# Mutating a nanobody against BolA

Target, the DNA-binding transcriptional regulator BolA from Alphaproteobacteria: MSTSTDLFFNRPLAEIINKKLSEALNPSELDIQDQSHLHKGHSEAPETGESHFYILIVSSVFDGMTRVSRQKKVFDILKNELKEKIHALSLKTLTPEEYDSMKS

Starting nanobody: EVKLVESGGGLVQPGGSLRLSCAASGFTFDEPWSGWYRQTPGKQRDLVADISDDGSIEYGDSVKGRFTISRDNTKNTVYLQMNSLKPEDTAVYYCARASLYDDIIEMYWGQGTQVTVSS

In silico complex, binder last:
């Protein structure tokens, strides 16, 4: 018997984002944060959330890529999800080496 | 505070033209790309055109040769010139613009402007 069922049913857009990024980038770190509550002063932040995301992605796929190229790649992967509900998306796209330097 | 102001939509006859504008205020960062997307009822938003800071431009297949995206950095405005409009171009058009700061890209979307092509 499985020890847990991953319960993503309260964050359907975040679950889609997680699946798409994992499949496309095989990241060593993937952190998806719904930050909609931090932006409640804006009229376009829905009460249910999922209008503002912070996403940290650590992947060796980014080796040798410029930051703009990394961000454009993520945008292309998520373009449909970005068009539906997201008001703002903050991205941090790192190689494993860059991530290790940040942790120091 | 970043604010996008879209303008230029409306009702037009087939074969007509419209020019959409997306003016930004509050941007003080690099802008790695900007674009226009459109959405018809019951469908996802589709890319119409985008422009990157290296000058690269992409168009959706259905608008190539008819639409032109451009950017005026002195007015901080992105334009979409739409020529030879067809009824299938009827949609809500959204401006999308990005800022880049400290390895974080933030996306801003306009509220959308309706374009209706009908006789």
């Amino acid at each position: 018997m499985s020890t847990s069922t991953d319960l993503f049913f309260n964050r359907p857009l975040a679950e889609i984002i997680n699946k798409k990024l994992s499949e496309a980038l095989n990241p060593s770190e993937l952190d998806i944060q719904d930050q909609s509550h931090l932006h409640k002063g804006h009229s376009e932040a829905p009460e249910t959330g999922e209008s503002h995301f912070y996403i940290l992605i650590v992947s060796s796929v980014f080796d040798g890529m410029t930051r703009v190229s990394r961000q454009k790649k993520v945008f292309d992967i998520l373009k449909n999800e970005l068009k539906e509900k997201i008001h703002a998306l903050s991205l941090k796209t790192l190689t494993p080496e860059e991530y290790d330097s940040m942790k120091s | 505070e970043v604010k996008l102001v879209e303008s230029g939509g409306g009702l037009v006859q087939p074969g007509g033209s419209l020019r959409l504008s997306c003016a930004a205020s509050g941007f003080t960062f690099d802008e790695p790309w900007s674009g226009w997307y459109r959405q018809t009822p019951g469908k996802q938003r589709d890319l119409v055109a985008d422009i990157s800071d290296d000058g690269s431009i992409e168009y959706g297949d259905s608008v190539k040769g008819r639409f032109t995206i451009s950017r005026d950095n002195t007015k901080n405005t992105v334009y979409l010139q739409m020529n030879s409009l067809k009824p299938e171009d009827t949609a809500v058009y959204y401006c999308a613009r990005a800022s880049l700061y400290d390895d974080i890209i933030e996306m801003y979307w306009g509220q959308g402007t309706q374009v209706t092509v009908s006789s």

The site combines BolA's helical residues R67, V68, Q71, K72 and F75 with a strand running from A88 to K92. The binder's CDR3 loop pairs with this strand through backbone hydrogen bonds.

Numbering is sequential along each chain, and residues are the binder's unless assigned to the target. All structures and binding effects here are computed, and only experiments could confirm them.

## W to L at position 33, E to S at position 106

Q: W33 rests against target K72 and F75, while E106 hydrogen-bonds to target S90. What does shrinking both do?

A: The candidate comes out ahead in the prediction and becomes the parent for further mutations. L33 meets target V68 and K72, S106 keeps the hydrogen bond, and W109 gains a backbone bond to target H87. Smaller side chains may seat better, though either mutation could be responsible.

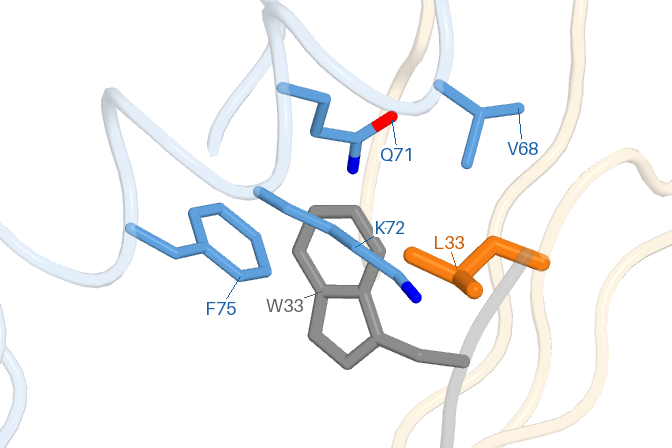
W to L at position 33 beside target V68, K72 and F75, with the old side chain gray, the new orange and target residues blue. Throughout, dashed lines are the polar contacts of just the one model drawn; only those that persist from model to model count as bonds in the text.

## D to G at position 102

Q: D102 in CDR3 grazes target K92. Does its side chain matter?

A: Predicted binding is about the same, so the parent stays. Glycine brushes target R67, and D103 switches its salt bridge from target R67 to K92, perhaps an even trade.

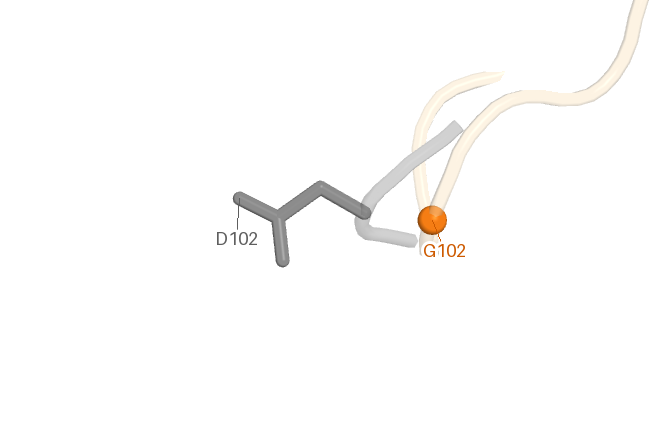
D to G at position 102, with no target residue close enough to draw.

## L to I at position 33

Q: L33 in CDR1 contacts target V68 and K72. How does its isomer fare?

A: The prediction is level, and leucine stays. Isoleucine keeps only target K72, but its similar hydrophobic bulk apparently suffices.

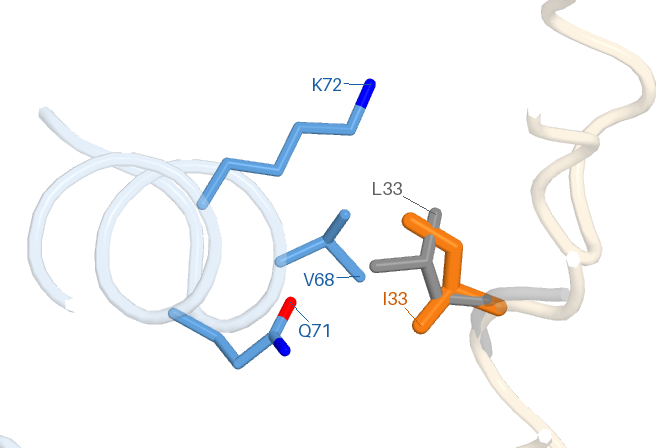
L to I at position 33, near target V68, Q71 and K72.

## S to Q at position 52, I to Y at position 104

Q: S52 in CDR2 skims target V68, and I104 lies against target Y54, S90 and K92. What if both grow?

A: The pair is expected to hurt. The binder adopts another pose, with Q52 grazing target K79 and Y104 against target S90. Crowding at either position could be why.

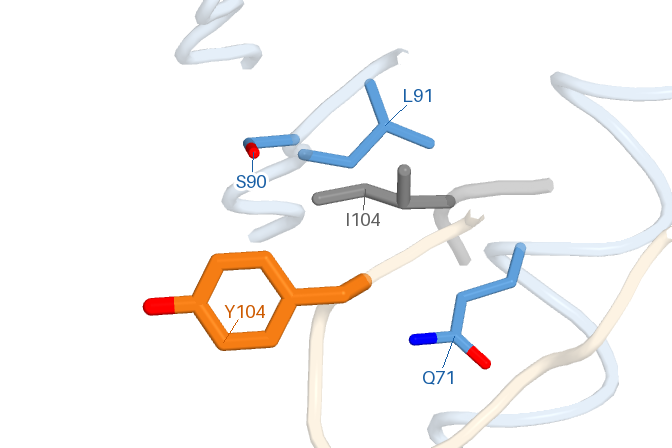
I to Y at position 104 near target Q71, S90 and L91, with the parent laid onto the new pose.

## I to V at position 104

Q: What happens when I104, against target Y54, S90 and K92, loses one carbon?

A: Predicted binding holds steady, and the parent stays. Valine keeps those contacts, which seems sufficient, although W109 loses its backbone bond to target H87.

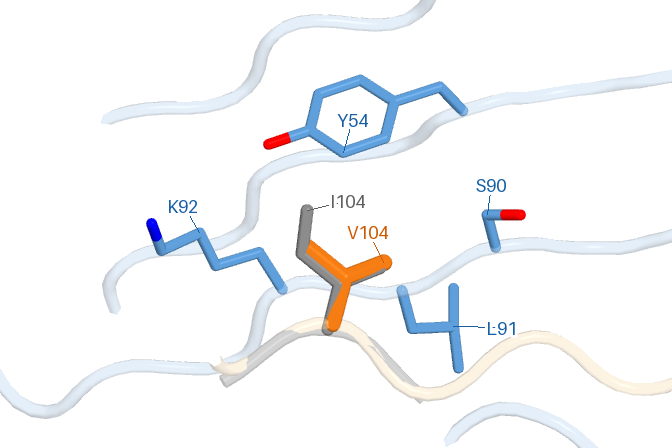
I to V at position 104, near target Y54, S90 and K92.

## I to F at position 104

Q: How does a phenyl ring suit that same patch?

A: It is predicted to destabilize the complex severely, and no reliable pose emerges. The patch may lack room for a ring.

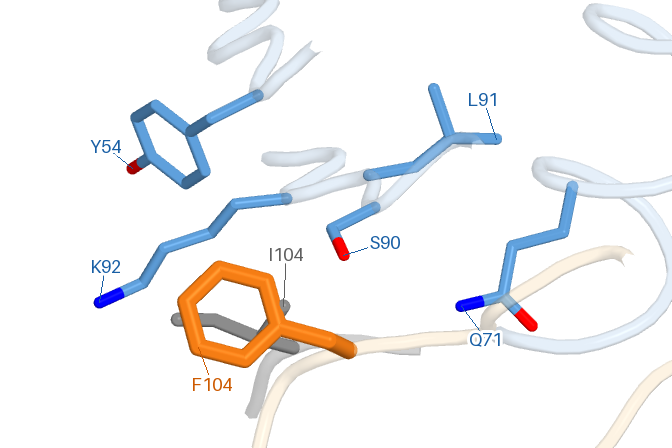
I to F at position 104, with target Y54, S90 and K92.

## A to G at position 98

Q: A98 in CDR3 lightly touches target Q71. What does removing its methyl group do?

A: This is predicted to boost binding and is carried forward. Glycine makes no lasting contact, but M107 now reaches target Q71, possibly because the loop has more room to settle.

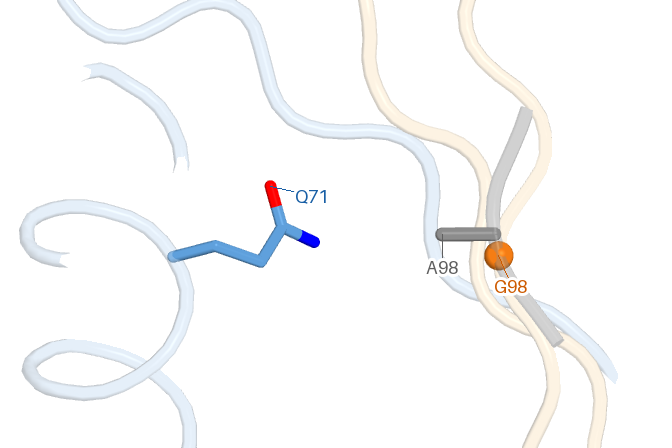
A to G at position 98, near target Q71.

## M to R at position 107

Q: M107 nestles against target Q71 and F75. What does a positive charge do here?

A: The candidate is predicted to bind far more weakly. Arginine keeps target F75 and the backbone bond to target L89 but loses target Q71. Its charge probably suits this partly nonpolar surface poorly.

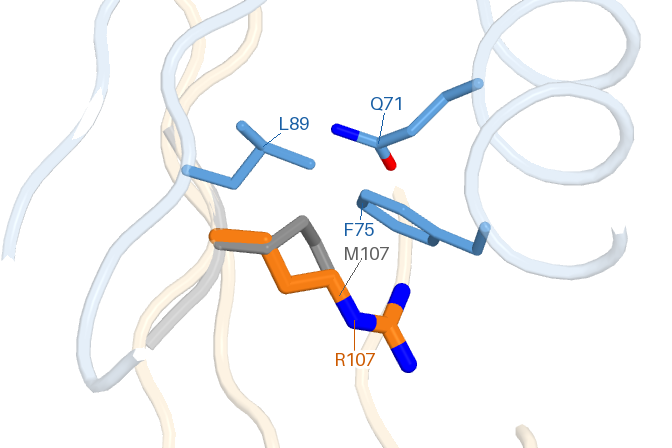
M to R at position 107, near target Q71, F75 and L89.

## S to M at position 52, I to E at position 105

Q: S52 skims target V68, while I105 contacts target R67 and Q71. What follows from enlarging one and charging the other?

A: The candidate comes out far behind in the prediction, with no dependable pose. Burying glutamate may be costly, but methionine could also contribute.

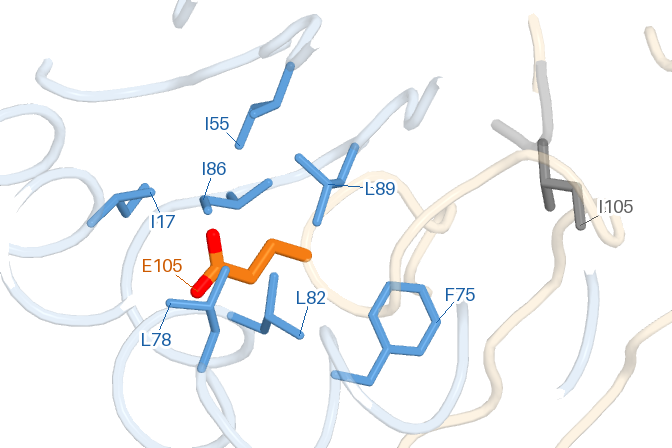
I to E at position 105, laid onto the parent's pose, with target F75, L78, I86 and L89.

## E to D at position 31

Q: E31 in CDR1 has no stable target contact. Does shortening it matter?

A: It is expected to help, giving a new parent. D31 also lacks steady contact, while framework Q44 gains target N80. The contacts do not clearly explain the gain.

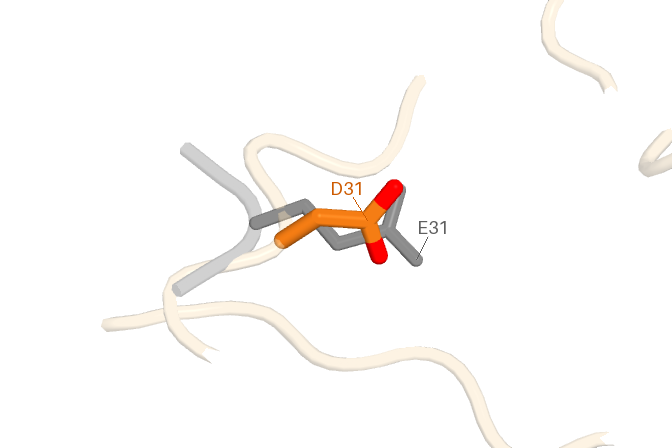
E to D at position 31, with no target residue close enough to draw.

## D to S at position 102, I to T at position 105

Q: D102 grazes target K92, and I105 now touches target R67, V68 and Q71. How do small polar replacements fare?

A: They are predicted to diminish binding sharply. S102 has no steady partner, and T105 retains only target R67 and its backbone bond to target L91. Since position 102 tolerates glycine, lost packing at 105 is the likelier cause.

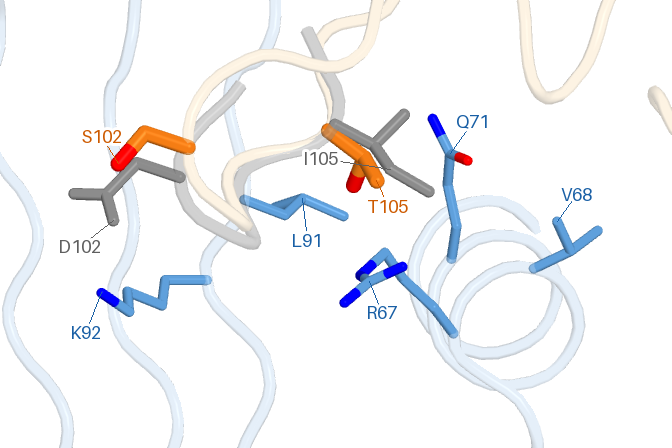
I to T at position 105 and D to S at position 102, near target R67, V68, Q71 and K92.

## P to F at position 32, E to D at position 58

Q: P32 brushes target V68, and E58 forms a salt bridge with target K72. What do an aromatic ring and a shorter acid do?

A: Together they are predicted to destabilize the complex. F32 and S52 engage target V68, I105 loses it, and D58 fails to keep the bridge. Either loss might matter.

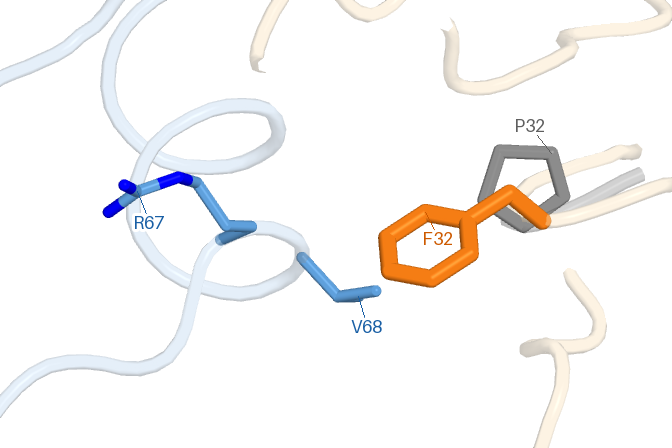
P to F at position 32, near target R67 and V68.

## P to F at position 32

Q: What if only P32, beside target V68, changes?

A: This too comes out behind in the prediction, even with E58 intact. Target V68 again trades I105 for F32 and S52, suggesting that the ring displaces a more useful contact.

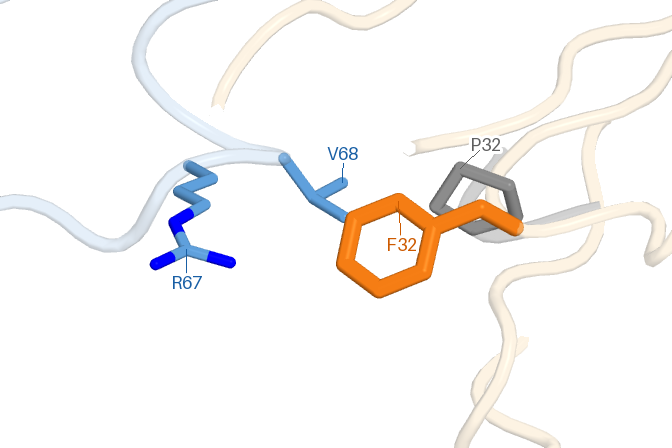
P to F at position 32, with target R67 and V68.

## L to Q at position 33, I to V at position 104

Q: L33 touches target V68 and K72, and I104 target Y54, S90 and K92. What if the first turns polar and the second shrinks?

A: The pair is expected to hurt badly. Q33 loses target V68, while V104 keeps its partners. Valine alone is neutral in an earlier parent, as is I33 despite losing target V68, so glutamine's polarity is the main suspect.

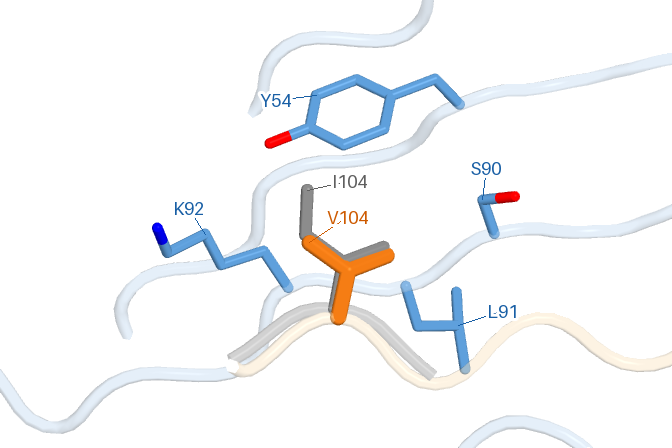
I to V at position 104, near target Y54, S90 and K92.

## I to L at position 105, M to R at position 107

Q: I105 contacts target R67, V68 and Q71, and M107 target Q71 and F75. How does replacing both turn out?

A: The candidate is predicted to bind much more weakly. Backbone bonds survive, but L105 rests only on target Q71 and R107 only on target F75. Arginine alone is already costly, leaving leucine's share unknown.

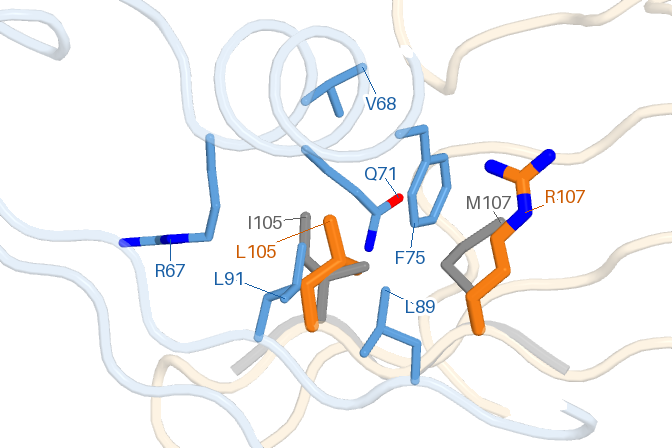
I to L at position 105 and M to R at position 107, near target R67, V68, Q71 and F75.

## S to E at position 106

Q: S106 hydrogen-bonds to target S90. What does restoring the original glutamate do?

A: It is predicted to diminish binding greatly. Glutamate touches target S90 without the hydrogen bond. It does make that bond in the starting design, so size or charge may also count.

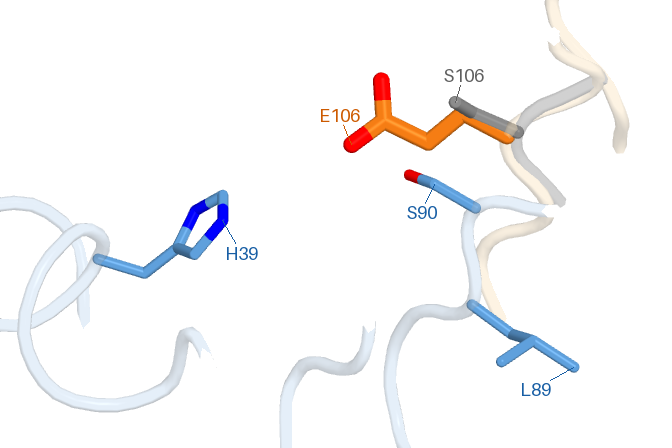
S to E at position 106, near target H39, L89 and S90.

## D to Q at position 50

Q: D50 in CDR2 forms a salt bridge with target K72. How does a neutral amide compare?

A: It comes out far behind in the prediction. Glutamine still touches the lysine, so the missing charge pairing is the probable cause.

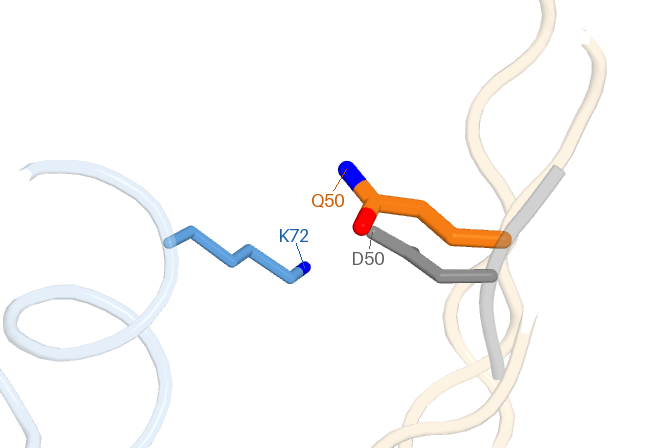
D to Q at position 50, near target K72.

## D to G at position 102, S to I at position 106

Q: D102 grazes target K92, and S106 bonds to target S90. What if one shrinks and the other turns hydrophobic?

A: This is predicted to destabilize the complex greatly, leaving no trustworthy pose. Given glycine's earlier neutrality, isoleucine's bulk and missing hydroxyl are the likelier problem.

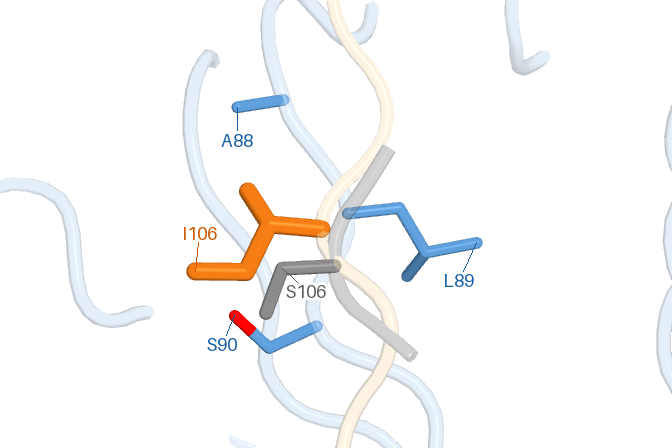
S to I at position 106, with target A88, L89 and S90.

## What BolA wants from a binder

The best design carries E to D at position 31, W to L at position 33, A to G at position 98 and E to S at position 106. It is predicted to bind far more tightly than the start, with a confidently modelled interface.

Final sequence: EVKLVESGGGLVQPGGSLRLSCAASGFTFDDPLSGWYRQTPGKQRDLVADISDDGSIEYGDSVKGRFTISRDNTKNTVYLQMNSLKPEDTAVYYCARGSLYDDIISMYWGQGTQVTVSS

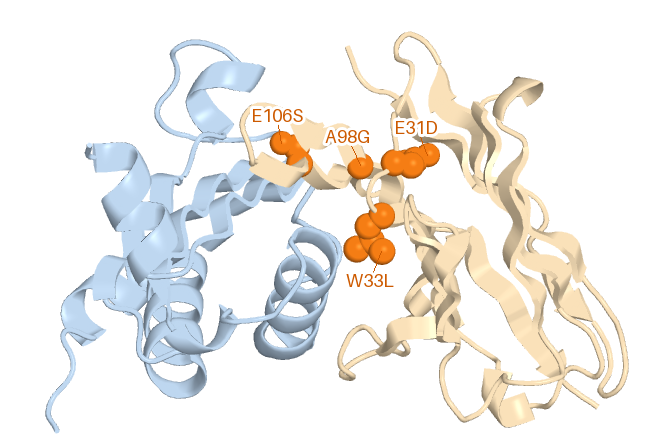
The final complex, target pale blue and binder pale orange, with mutated side chains as orange spheres.

The predictions favor backbone pairing of binder positions 105, 107 and 109 with target L91, L89 and H87. Along that stretch they prefer isoleucine or valine at 104, isoleucine at 105, a small hydrogen-bonding serine at 106 and methionine at 107. Nearby, they favor leucine or isoleucine at 33, glycine at 98 and, for unclear reasons, aspartate at 31. Acids complement the target's positive charges, with D50 and E58 facing target K72 and D103 facing target R67.

They disfavor phenylalanine at 32, aromatic rings at 104, larger residues at 106, arginine at 107 and a neutral amide at 50. Paired mutations also suggest avoiding polar side chains at 33 and 105.